# The Minibinder Interface on an SRPBCC Family Protein

## The surface under the binder

The binder covers a cleft between a long helix of the target and the open face of its curved sheet. The floor of the cleft is largely nonpolar, with an aromatic side chain at its edge. Around it the surface becomes charged: acidic groups line the exposed side of the helix, and basic groups cluster on the neighbouring strands and loops. The target is an SRPBCC family protein from Gulosibacter, and the sequence used may be one domain of it.

Target sequence: MAYTPSLDISVRFTAPVERVWDAIVDRNEFATWWPDGGHIEARKGGELKLTTPRPKKKRDRMLTGKVVSVEPYAKIVIEVNAQPRDRDTRLTLLFSQLKHKSRLRLIEEGSDSPASGVILQEAREGWREVLAELDKHLAEK

The binder is a minibinder of 66 residues, built from three helices joined by short loops.

Starting design: MDEEELYRRLEELAYNPIALLAAIRYFMRELEREERSGDGSPASRRRRERWFAALDEAQDEFFPPA

Backbone model:
Amino acid sequence: MAYTPSLDISVRFTAPVERVWDAIVDRNEFATWWPDGGHIEARKGGELKLTTPRPKKKRDRMLTGKVVSVEPYAKIVIEVNAQPRDRDTRLTLLFSQLKHKSRLRLIEEGSDSPASGVILQEAREGWREVLAELDKHLAEK
Amino acid sequence: MDEEELYRRLEELAYNPIALLAAIRYFMRELEREERSGDGSPASRRRRERWFAALDEAQDEFFPPA
Repeated sequence: MAYTPSLDISVRFTAPVERVWDAIVDRNEFATWWPDGGHIEARKGGELKLTTPRPKKKRDRMLTGKVVSVEPYAKIVIEVNAQPRDRDTRLTLLFSQLKHKSRLRLIEEGSDSPASGVILQEAREGWREVLAELDKHLAEK
Repeated sequence: MDEEELYRRLEELAYNPIALLAAIRYFMRELEREERSGDGSPASRRRRERWFAALDEAQDEFFPPA
């Protein structure tokens, strides 16, 4: 069975890679720029929890997962829970230092063929907008 | 695209939760931008309300509670 990523995007930052890493894995810092709340515990067996963007008056819904490997300042691999739960996806965050910028690459891939691509462009834009908030956060520090 | 088609497309992403989360966020922000644009017509408000309902229902269906 061939697998194709449902999502594969990259964003570049003026900040050094260590700052990008810290802004993602420090729970308190993550909360200052992530719009809906959540955290990533960057250790094997740690949890991923991201709150969905629903109105505050409703019970929170969570995207959940389990960190399966960590290479400090370079890579986080997370097994992400899908509903129904018969097939999880894999989220890979890749961090690299370029000459004058740093790069974060975000890859989601499943065990099956990709979903219809009709709104995948909107999904890419949604993540680029979130990561633009991270870029603004990093520029303030 | 109407709200039934929106929901169906979100459902197609149910096995891709990182992409699904981002798509929902994108459409929520698009609805916020449209609300700020000043089109306050009742038909426009009802369309936005139906889209919000579809996005909210997808969050209930495809993501576990906290």

In the starting model, the binder's second helix filled the cleft. Its Ile18 lay against Leu7, Leu63, Val80, Leu91, Glu108 and Trp127 of the target, while Leu21 covered Leu50, Thr52 and Leu63. Arg29 and Arg33 formed salt bridges with the target's Glu129. On the third helix, Asp56 and Asp60 faced basic target residues, and the loop after it placed Phe63 on Thr52, Met62 and Leu63.

The structures were modelled, and whether an edit strengthened, weakened or preserved binding was likewise judged by computation, not by experiment. Each step below was compared with the working design, meaning the best design reached by that point.

## The second helix and its neighbours

The first step combined A19S/L21M/D60G. Ala19 made a backbone hydrogen bond to Glu108, Leu21 packed against Leu50, Thr52 and Leu63, and the binder's Asp60 held salt bridges with Arg54 and Arg61. Quick pass on A19S/L21M/D60G: it seemed binding-neutral by prediction, and the starting design was kept. Ser19 added a side-chain hydrogen bond to Glu108, and Met21 reached further, to Trp34, Pro53 and Trp127. Gly60 kept only a backbone hydrogen bond to Arg61. The new contacts may have offset the lost salt bridges, although the three effects cannot be separated.

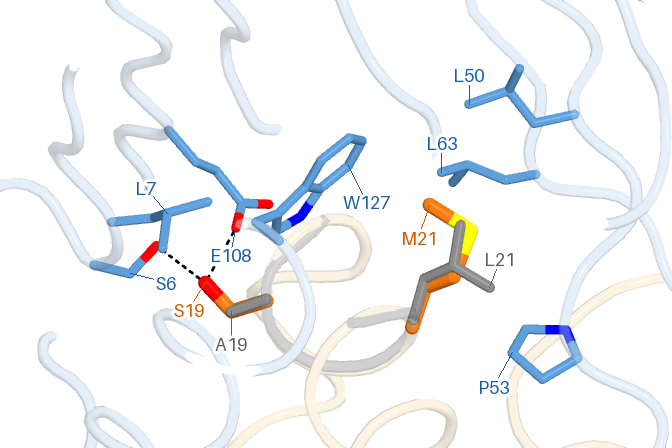
Close-up of A19S and L21M, with the old side chains in gray, the new ones in orange and target residues Ser6, Leu7, Leu50, Pro53, Leu63, Glu108 and Trp127 in blue. Dashes in these pictures mark polar contacts in a single prediction; only those that persist from model to model count as bonds in the text.

The next step was Y26F. Tyr26 sat on the outer side of the second helix, against Glu122 and Glu125 of the target's long helix. The Y26F variant was predicted to bind about as strongly as the working design, so the edit was not carried forward. Phe26 rested on the same two glutamates. The tyrosine hydroxyl had no recorded hydrogen bond to the target, which probably explains why its removal mattered so little.

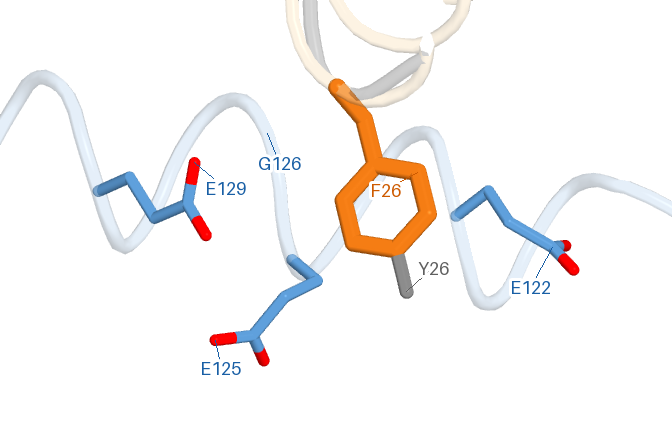
Close-up of Y26F with target residues Glu122, Glu125, Gly126 and Glu129.

E4A/A22G/Q59I followed. Glu4, on the first helix, had no steady contact with the target. Ala22 packed on Ala123, Gly126 and Trp127, and Gln59 hydrogen-bonded to Thr52 and to the backbone of Arg54 while also touching Pro53. As modelled, the three edits together rendered the binder stickier toward the target, and all three entered the working design. Ala4 still made no steady contact, and Gly22 only grazed the target's helix. Ile59 gave up the hydrogen bonds but packed on Thr52, Arg54 and Arg61. Its nonpolar side chain may have been easier to bury than glutamine's amide, but no single edit can be credited. Elsewhere, the binder's Arg9 gained a salt bridge with Glu122, and Glu12 a hydrogen bond to the backbone of Ser116.

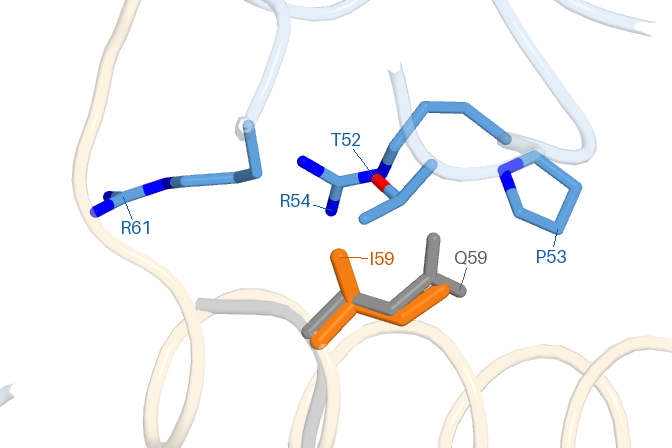
Close-up of Q59I with target residues Thr52, Pro53, Arg54 and Arg61.

Y26F was then tried again, now on the new working design, where Tyr26 still lay against Glu122 and Glu125. Put simply, Y26F was predicted to make this binder stick to the target just as before, and tyrosine stayed. Phe26 touched the same pair of glutamates. The neighbouring glycine at position 22 had not altered the picture: the aromatic ring supplied the contact, with or without its hydroxyl.

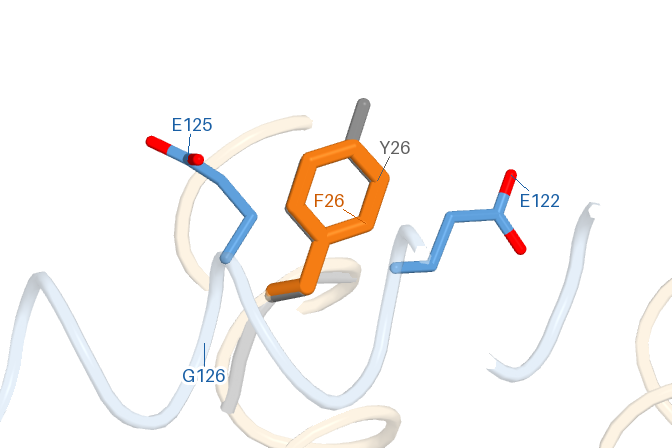
Close-up of Y26F on the revised design, with target residues Glu122, Glu125 and Gly126.

## The first helix and the loop at Tyr15

E12M addressed the first helix. Glu12 packed on Ala115 and Ile119 and hydrogen-bonded to both the side chain and the backbone of Ser116. Set against the working design, the E12M variant was found to be indistinguishable in predicted binding, and Glu12 was retained. Met12 kept only a slight contact with Ser116. The listed contacts would suggest a loss, so they do not explain the result; perhaps hydrogen bonds at this edge contributed little overall.

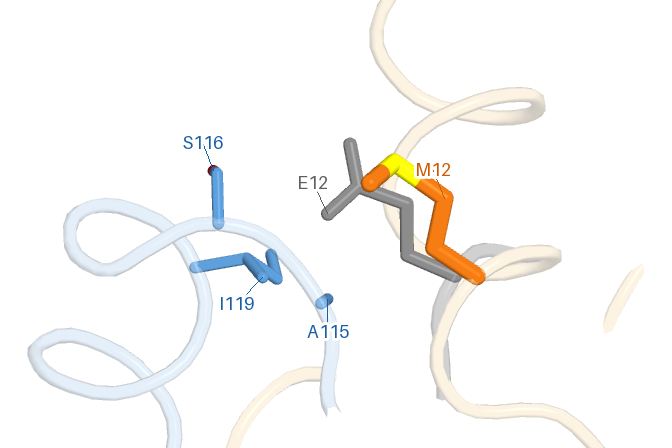
Close-up of E12M with target residues Ala115, Ser116 and Ile119.

Y15F moved to the loop between the first two helices, where Tyr15 lay across Arg85 and Arg87. Quick pass on Y15F: it seemed binding-neutral in the prediction, and the edit was set aside. Phe15 covered both arginines and also touched Asp112. The hydroxyl had no recorded polar partner, so its loss was probably cheap.

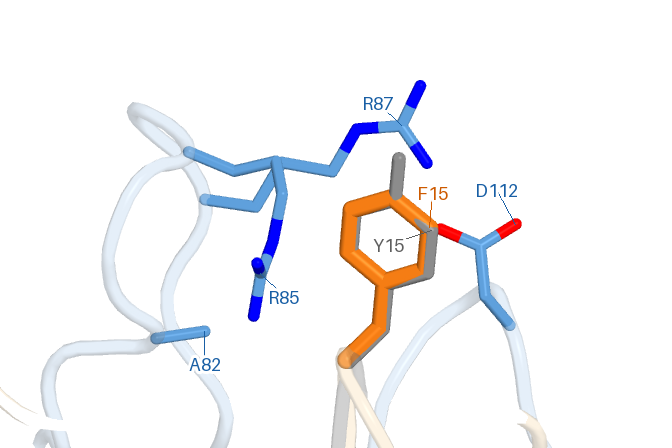
Close-up of Y15F with target residues Ala82, Arg85, Arg87 and Asp112.

Y15L replaced the same ring, and its contacts with Arg85 and Arg87, with a smaller aliphatic side chain. The Y15L variant was expected to bind about as strongly, and Tyr15 remained in the working design. Leu15 made only loose contacts, spread over Ala82, Gln83, Pro84, Arg87 and Thr89. The aromatic ring therefore seems not to have been essential here.

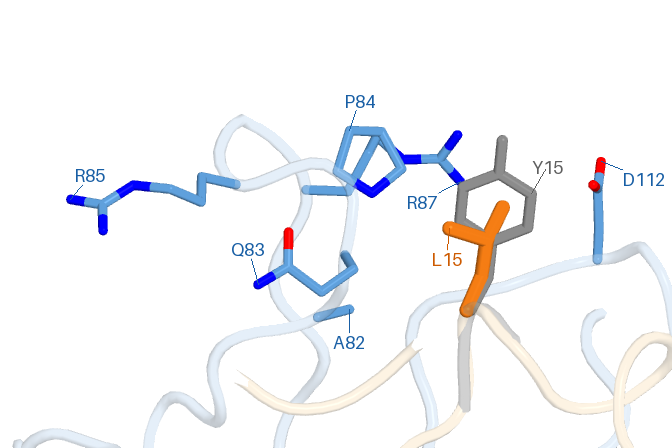
Close-up of Y15L with target residues Ala82, Gln83, Pro84, Arg85, Arg87 and Asp112.

R9F/Y15D/G22A changed three places together. Arg9 packed on Ile119 and held a salt bridge with Glu122, Tyr15 covered Arg85 and Arg87, and Gly22 lay lightly against the target's helix. As modelled, the combination rendered the binder less sticky toward the target, and none of it was kept. Phe9 still packed on Ile119 but could not pair with Glu122. Asp15 formed a salt bridge with Arg85, and Ala22 packed on Ala123, Gly126 and Trp127. Glu12 also lost its contacts with Ala115 and Ser116. The missing positive charge at position 9 is one possible cause, but the step does not isolate it.

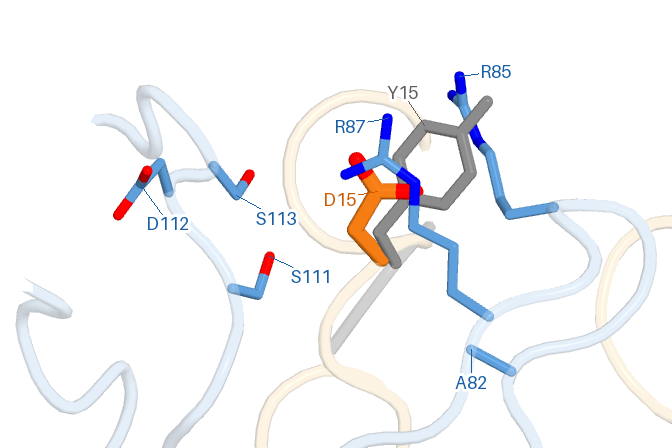
Close-up of Y15D from the triple variant, with target residues Ala82, Arg85, Arg87, Ser111, Asp112 and Ser113.

Y15D was next made alone, again replacing the ring on Arg85 and Arg87. Put simply, Y15D was predicted to make this binder stick to the target just as before, and the working design did not change. Asp15 formed a salt bridge with Arg85 and packed on Arg87. Opposite charge probably compensated for the lost aromatic surface. This result also makes Y15D by itself an unlikely cause of the preceding decline, leaving R9F, G22A or some interplay among the edits.

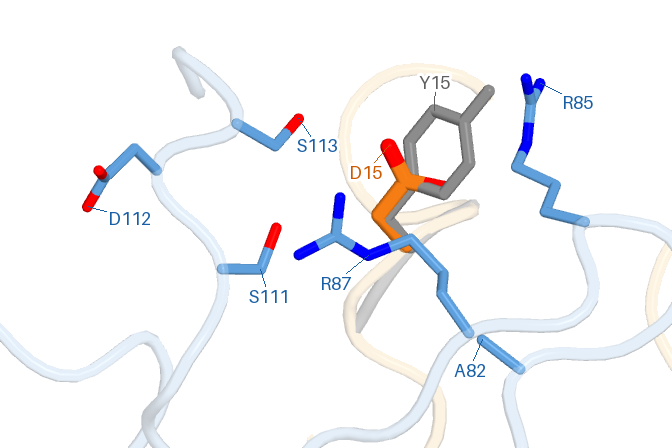
Close-up of Y15D as a single edit, with target residues Ala82, Arg85, Arg87, Ser111, Asp112 and Ser113.

## The binder's tail and the outer face of the second helix

A66M concerned the binder's last residue. Ala66 exchanged backbone hydrogen bonds with the target's Asp60 and packed on that residue and Met62. Set against the working design, the A66M variant was found to be indistinguishable in predicted binding, and alanine was kept. Met66 preserved every one of these contacts without adding a new target neighbour. The backbone pairing, which does not depend on the side chain, probably dominated at this position.

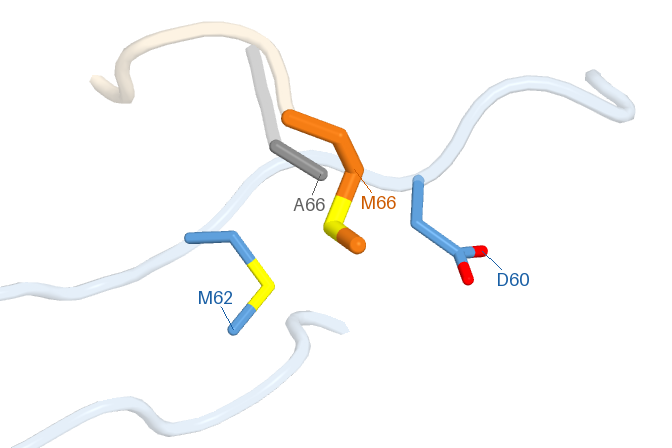
Close-up of A66M with target residues Asp60 and Met62.

G22Q/R25M/R33H altered three positions on the second helix. Gly22 lay lightly against the target's helix; Arg25 packed on Pro35, Pro53 and Val130 and formed a salt bridge with Asp36; Arg33 formed another with Glu129. Quick pass on G22Q/R25M/R33H: it seemed to hurt predicted binding badly, and all three edits were dropped. Gln22 packed on Ala123, Gly126 and Trp127, Met25 kept Pro35 and Pro53, and His33 found no steady partner. Arg9 lost its salt bridge with Glu122 as well. Less positive charge beside an acidic helix may have contributed, but the share of each edit is unknown.

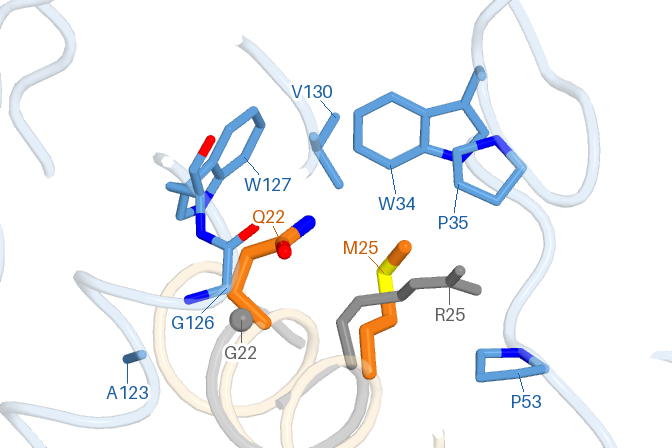
Close-up of G22Q and R25M with target residues Trp34, Pro35, Pro53, Ala123, Gly126, Trp127 and Val130.

R25Q returned to one of those positions alone, where Arg25 had its packing on Pro35, Pro53 and Val130 and its salt bridge with Asp36. The R25Q variant was predicted to bind more strongly, and Gln25 joined the working design. It packed on Pro53, Gly126 and Val130, while the salt bridges of residue 25 with Asp36 and of Arg9 with Glu122 disappeared. A neutral side chain may suit this mostly nonpolar patch better than a full charge, though the lost salt bridges alone would have pointed the other way.

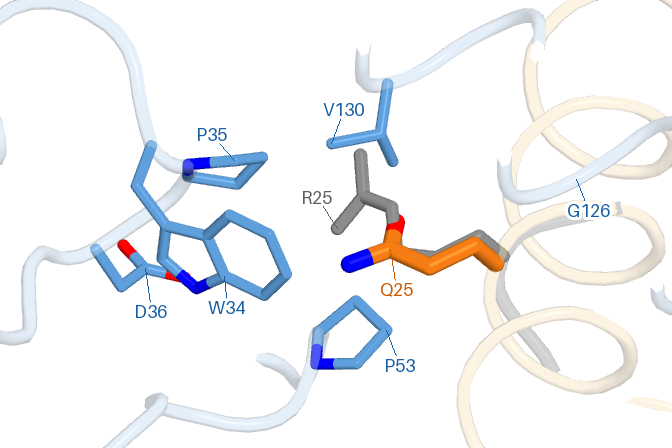
Close-up of R25Q with target residues Trp34, Pro35, Asp36, Pro53, Gly126 and Val130.

## The third helix and the floor of the cleft

F52Y fell on the third helix, where Phe52 packed on the target's Pro55. As modelled, F52Y rendered the binder no more or less sticky toward the target, and phenylalanine stayed. Tyr52 held Pro55 and also touched Lys56. Nearby, the binder's Asp56 exchanged its salt bridge with Lys58 for packing on Lys57, and its Asp60 gained a salt bridge with Arg59. The aromatic ring was conserved, which probably accounts for the small effect.

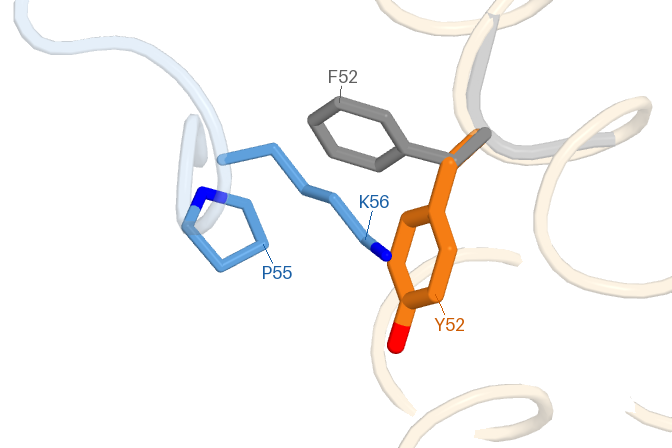
Close-up of F52Y with target residues Pro55 and Lys56.

N16Y/I18K/F62L came next. Asn16 hydrogen-bonded to Ser6, and Phe62 packed on Pro84. Ile18 sat deep in the cleft against Leu63, Val80, Leu91, Glu108 and Trp127, with backbone hydrogen bonds to the last two. Put simply, N16Y/I18K/F62L was predicted to make this binder stick to the target far less tightly, and the working design was left alone. The modelling did not settle on a reliable placement for the variant, so no new contacts can be described. A charged lysine among mainly nonpolar neighbours is a likely contributor, though the other two edits may have shared in the damage.

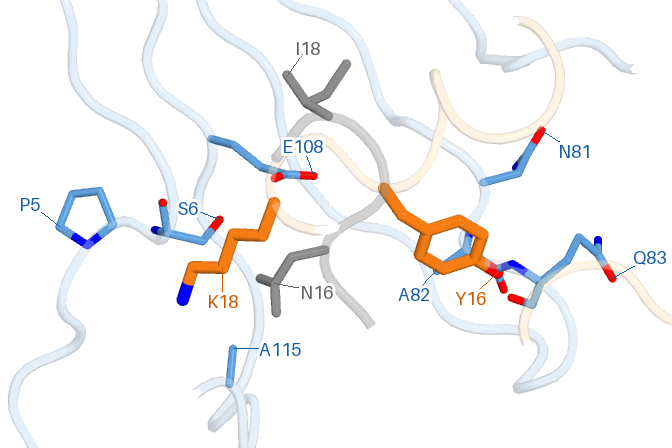
Close-up of N16Y and I18K, with the variant laid onto the earlier design's pose and target residues Pro5, Ser6, Asn81, Ala82, Gln83, Glu108 and Ala115.

A19L/D60R/F63H touched both sides of the interface. Ala19 made its backbone hydrogen bond to Glu108, the binder's Asp60 held salt bridges with Arg54 and Arg61, and Phe63 packed on Thr52, Met62 and Leu63. Set against the working design, the A19L/D60R/F63H variant was found to be inferior in predicted binding, and nothing was carried forward. Leu19 gained packing on Ser6, Leu7, Leu120 and Ala123. Arg60 retained only a backbone hydrogen bond to Arg61, and His63 hydrogen-bonded to Thr52 but lost Leu63. Placing a positive charge near two target arginines is the plainest suspect, but it was not tested separately.

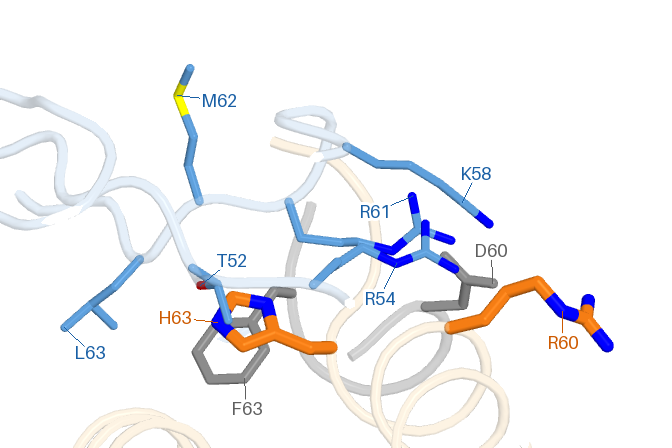
Close-up of D60R and F63H with target residues Thr52, Arg54, Lys58, Arg61, Met62 and Leu63.

## From the cleft's aromatic edge to the closing loop

L21Y/Q25D/E61Q began at the edge of the cleft. Leu21 packed on Trp34, Leu50, Thr52, Leu63 and Trp127, Gln25 on Pro53, Gly126 and Val130, and Glu61 lay loosely near Gln83 and Pro84. Quick pass on L21Y/Q25D/E61Q: it seemed binding-neutral by prediction, and the previous residues were kept. Tyr21 packed on Trp34, Pro53, Leu63 and Trp127, and its side chain hydrogen-bonded to the backbone of Thr51. Asp25 came near Asp36, a like charge, and Gln61 barely met Gln83. Gains at position 21 may have masked a cost at position 25, but the combined result cannot show this.

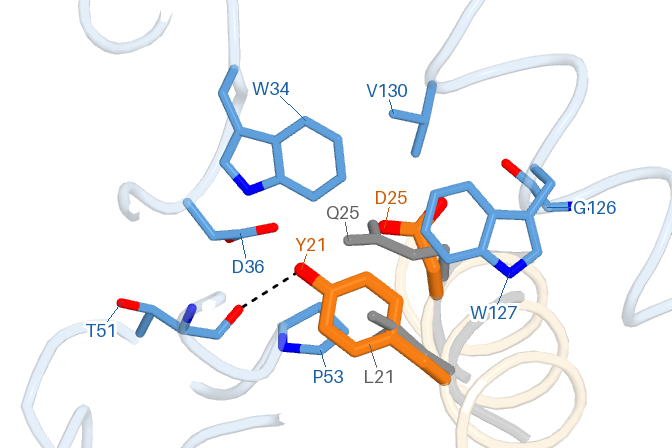
Close-up of L21Y and Q25D with target residues Trp34, Asp36, Thr51, Pro53, Gly126, Trp127 and Val130.

Y26F was tested once more, this time with Gln25 in place; Tyr26 still packed on Glu122 and Glu125. The Y26F variant was again predicted to bind about as strongly, and tyrosine was retained. Phe26 kept both contacts. As on the two earlier backgrounds, the ring appeared sufficient and the hydroxyl dispensable.

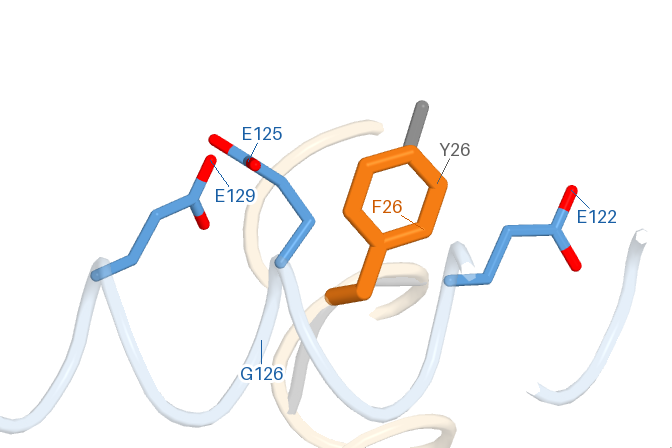
Close-up of Y26F on the design carrying Gln25, with target residues Glu122, Glu125, Gly126 and Glu129.

P64L lay in the loop after the third helix. Pro64 shared backbone hydrogen bonds with Met62 and packed on Met62 and Gln83. As modelled, P64L rendered the binder no more or less sticky toward the target, and proline stayed. Leu64 kept the backbone pairing but lost the side-chain packing, and Ile59 no longer touched Thr52. The preserved backbone contact probably helped to limit the effect.

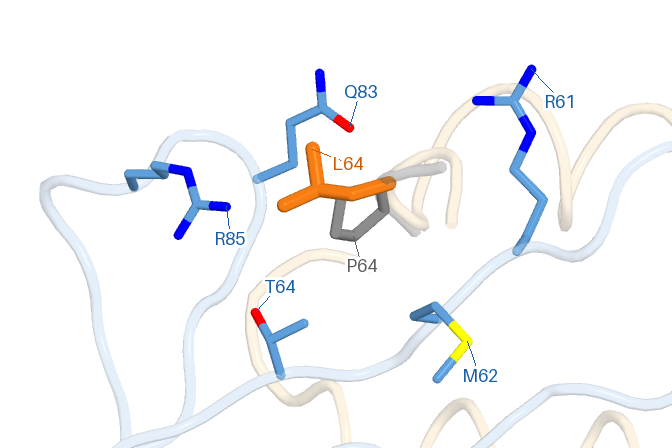
Close-up of P64L with target residues Arg61, Met62, Thr64, Gln83 and Arg85.

## The resulting design

The best design overall was the working design as it stood after R25Q. It differs from the start by E4A, A22G, Q59I and R25Q, and its predicted binding was better than that of the starting design.

Final design: MDEAELYRRLEELAYNPIALLGAIQYFMRELEREERSGDGSPASRRRRERWFAALDEAIDEFFPPA

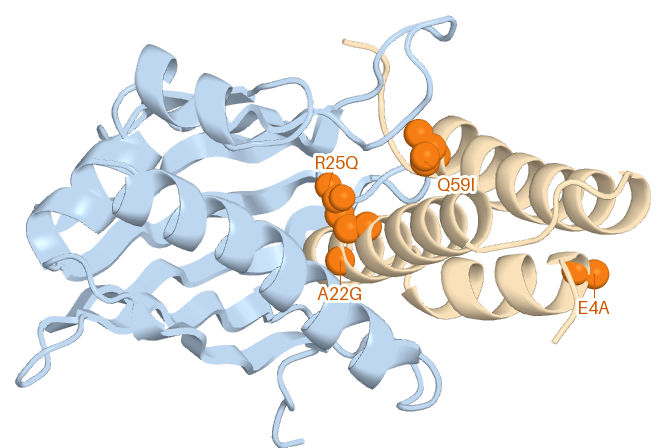
The whole final complex, with the target in pale blue, the binder in pale orange and the side chains that differ from the start as orange spheres.

## What this target asks of a binder

The predictions favor a nonpolar side chain at the centre of the second helix. Ile18 fills the cleft formed by Leu63, Val80, Leu91 and Trp127, and lysine there appeared only in a combination that fared far worse. Position 21 is more accommodating: leucine, methionine and tyrosine all served, the latter two alongside other edits. At position 25, neutral glutamine was favored over arginine in a direct comparison. Methionine and aspartate were tried there only in company, so their own effects remain open.

Where the second helix meets the target's helix, the models favor keeping position 22 small. Glycine arrived with an improvement, while alanine and glutamine accompanied declines, but always among other edits. Position 26 needs an aromatic ring at most, since tyrosine and phenylalanine were equivalent each time. Arg29 and Arg33 suit the acidic residues Glu129 and Glu133; replacing Arg33 with histidine coincided with a large predicted loss, again in combination.

On the third helix and the loop beyond it, Ile59 and Phe63 offer nonpolar surface to the region around Thr52, while Asp56 and Asp60 complement the target's basic residues. Glycine at position 60 was tolerated in a mixed variant, whereas arginine came with a loss, so adding positive charge there is best avoided. Position 52 accepted either phenylalanine or tyrosine.

The periphery appears forgiving. Position 15 accepted tyrosine, phenylalanine, leucine and aspartate, and single edits at positions 12, 64 and 66 changed little. The predictions therefore favor protecting the nonpolar centre and matching charge around it before refining the edges.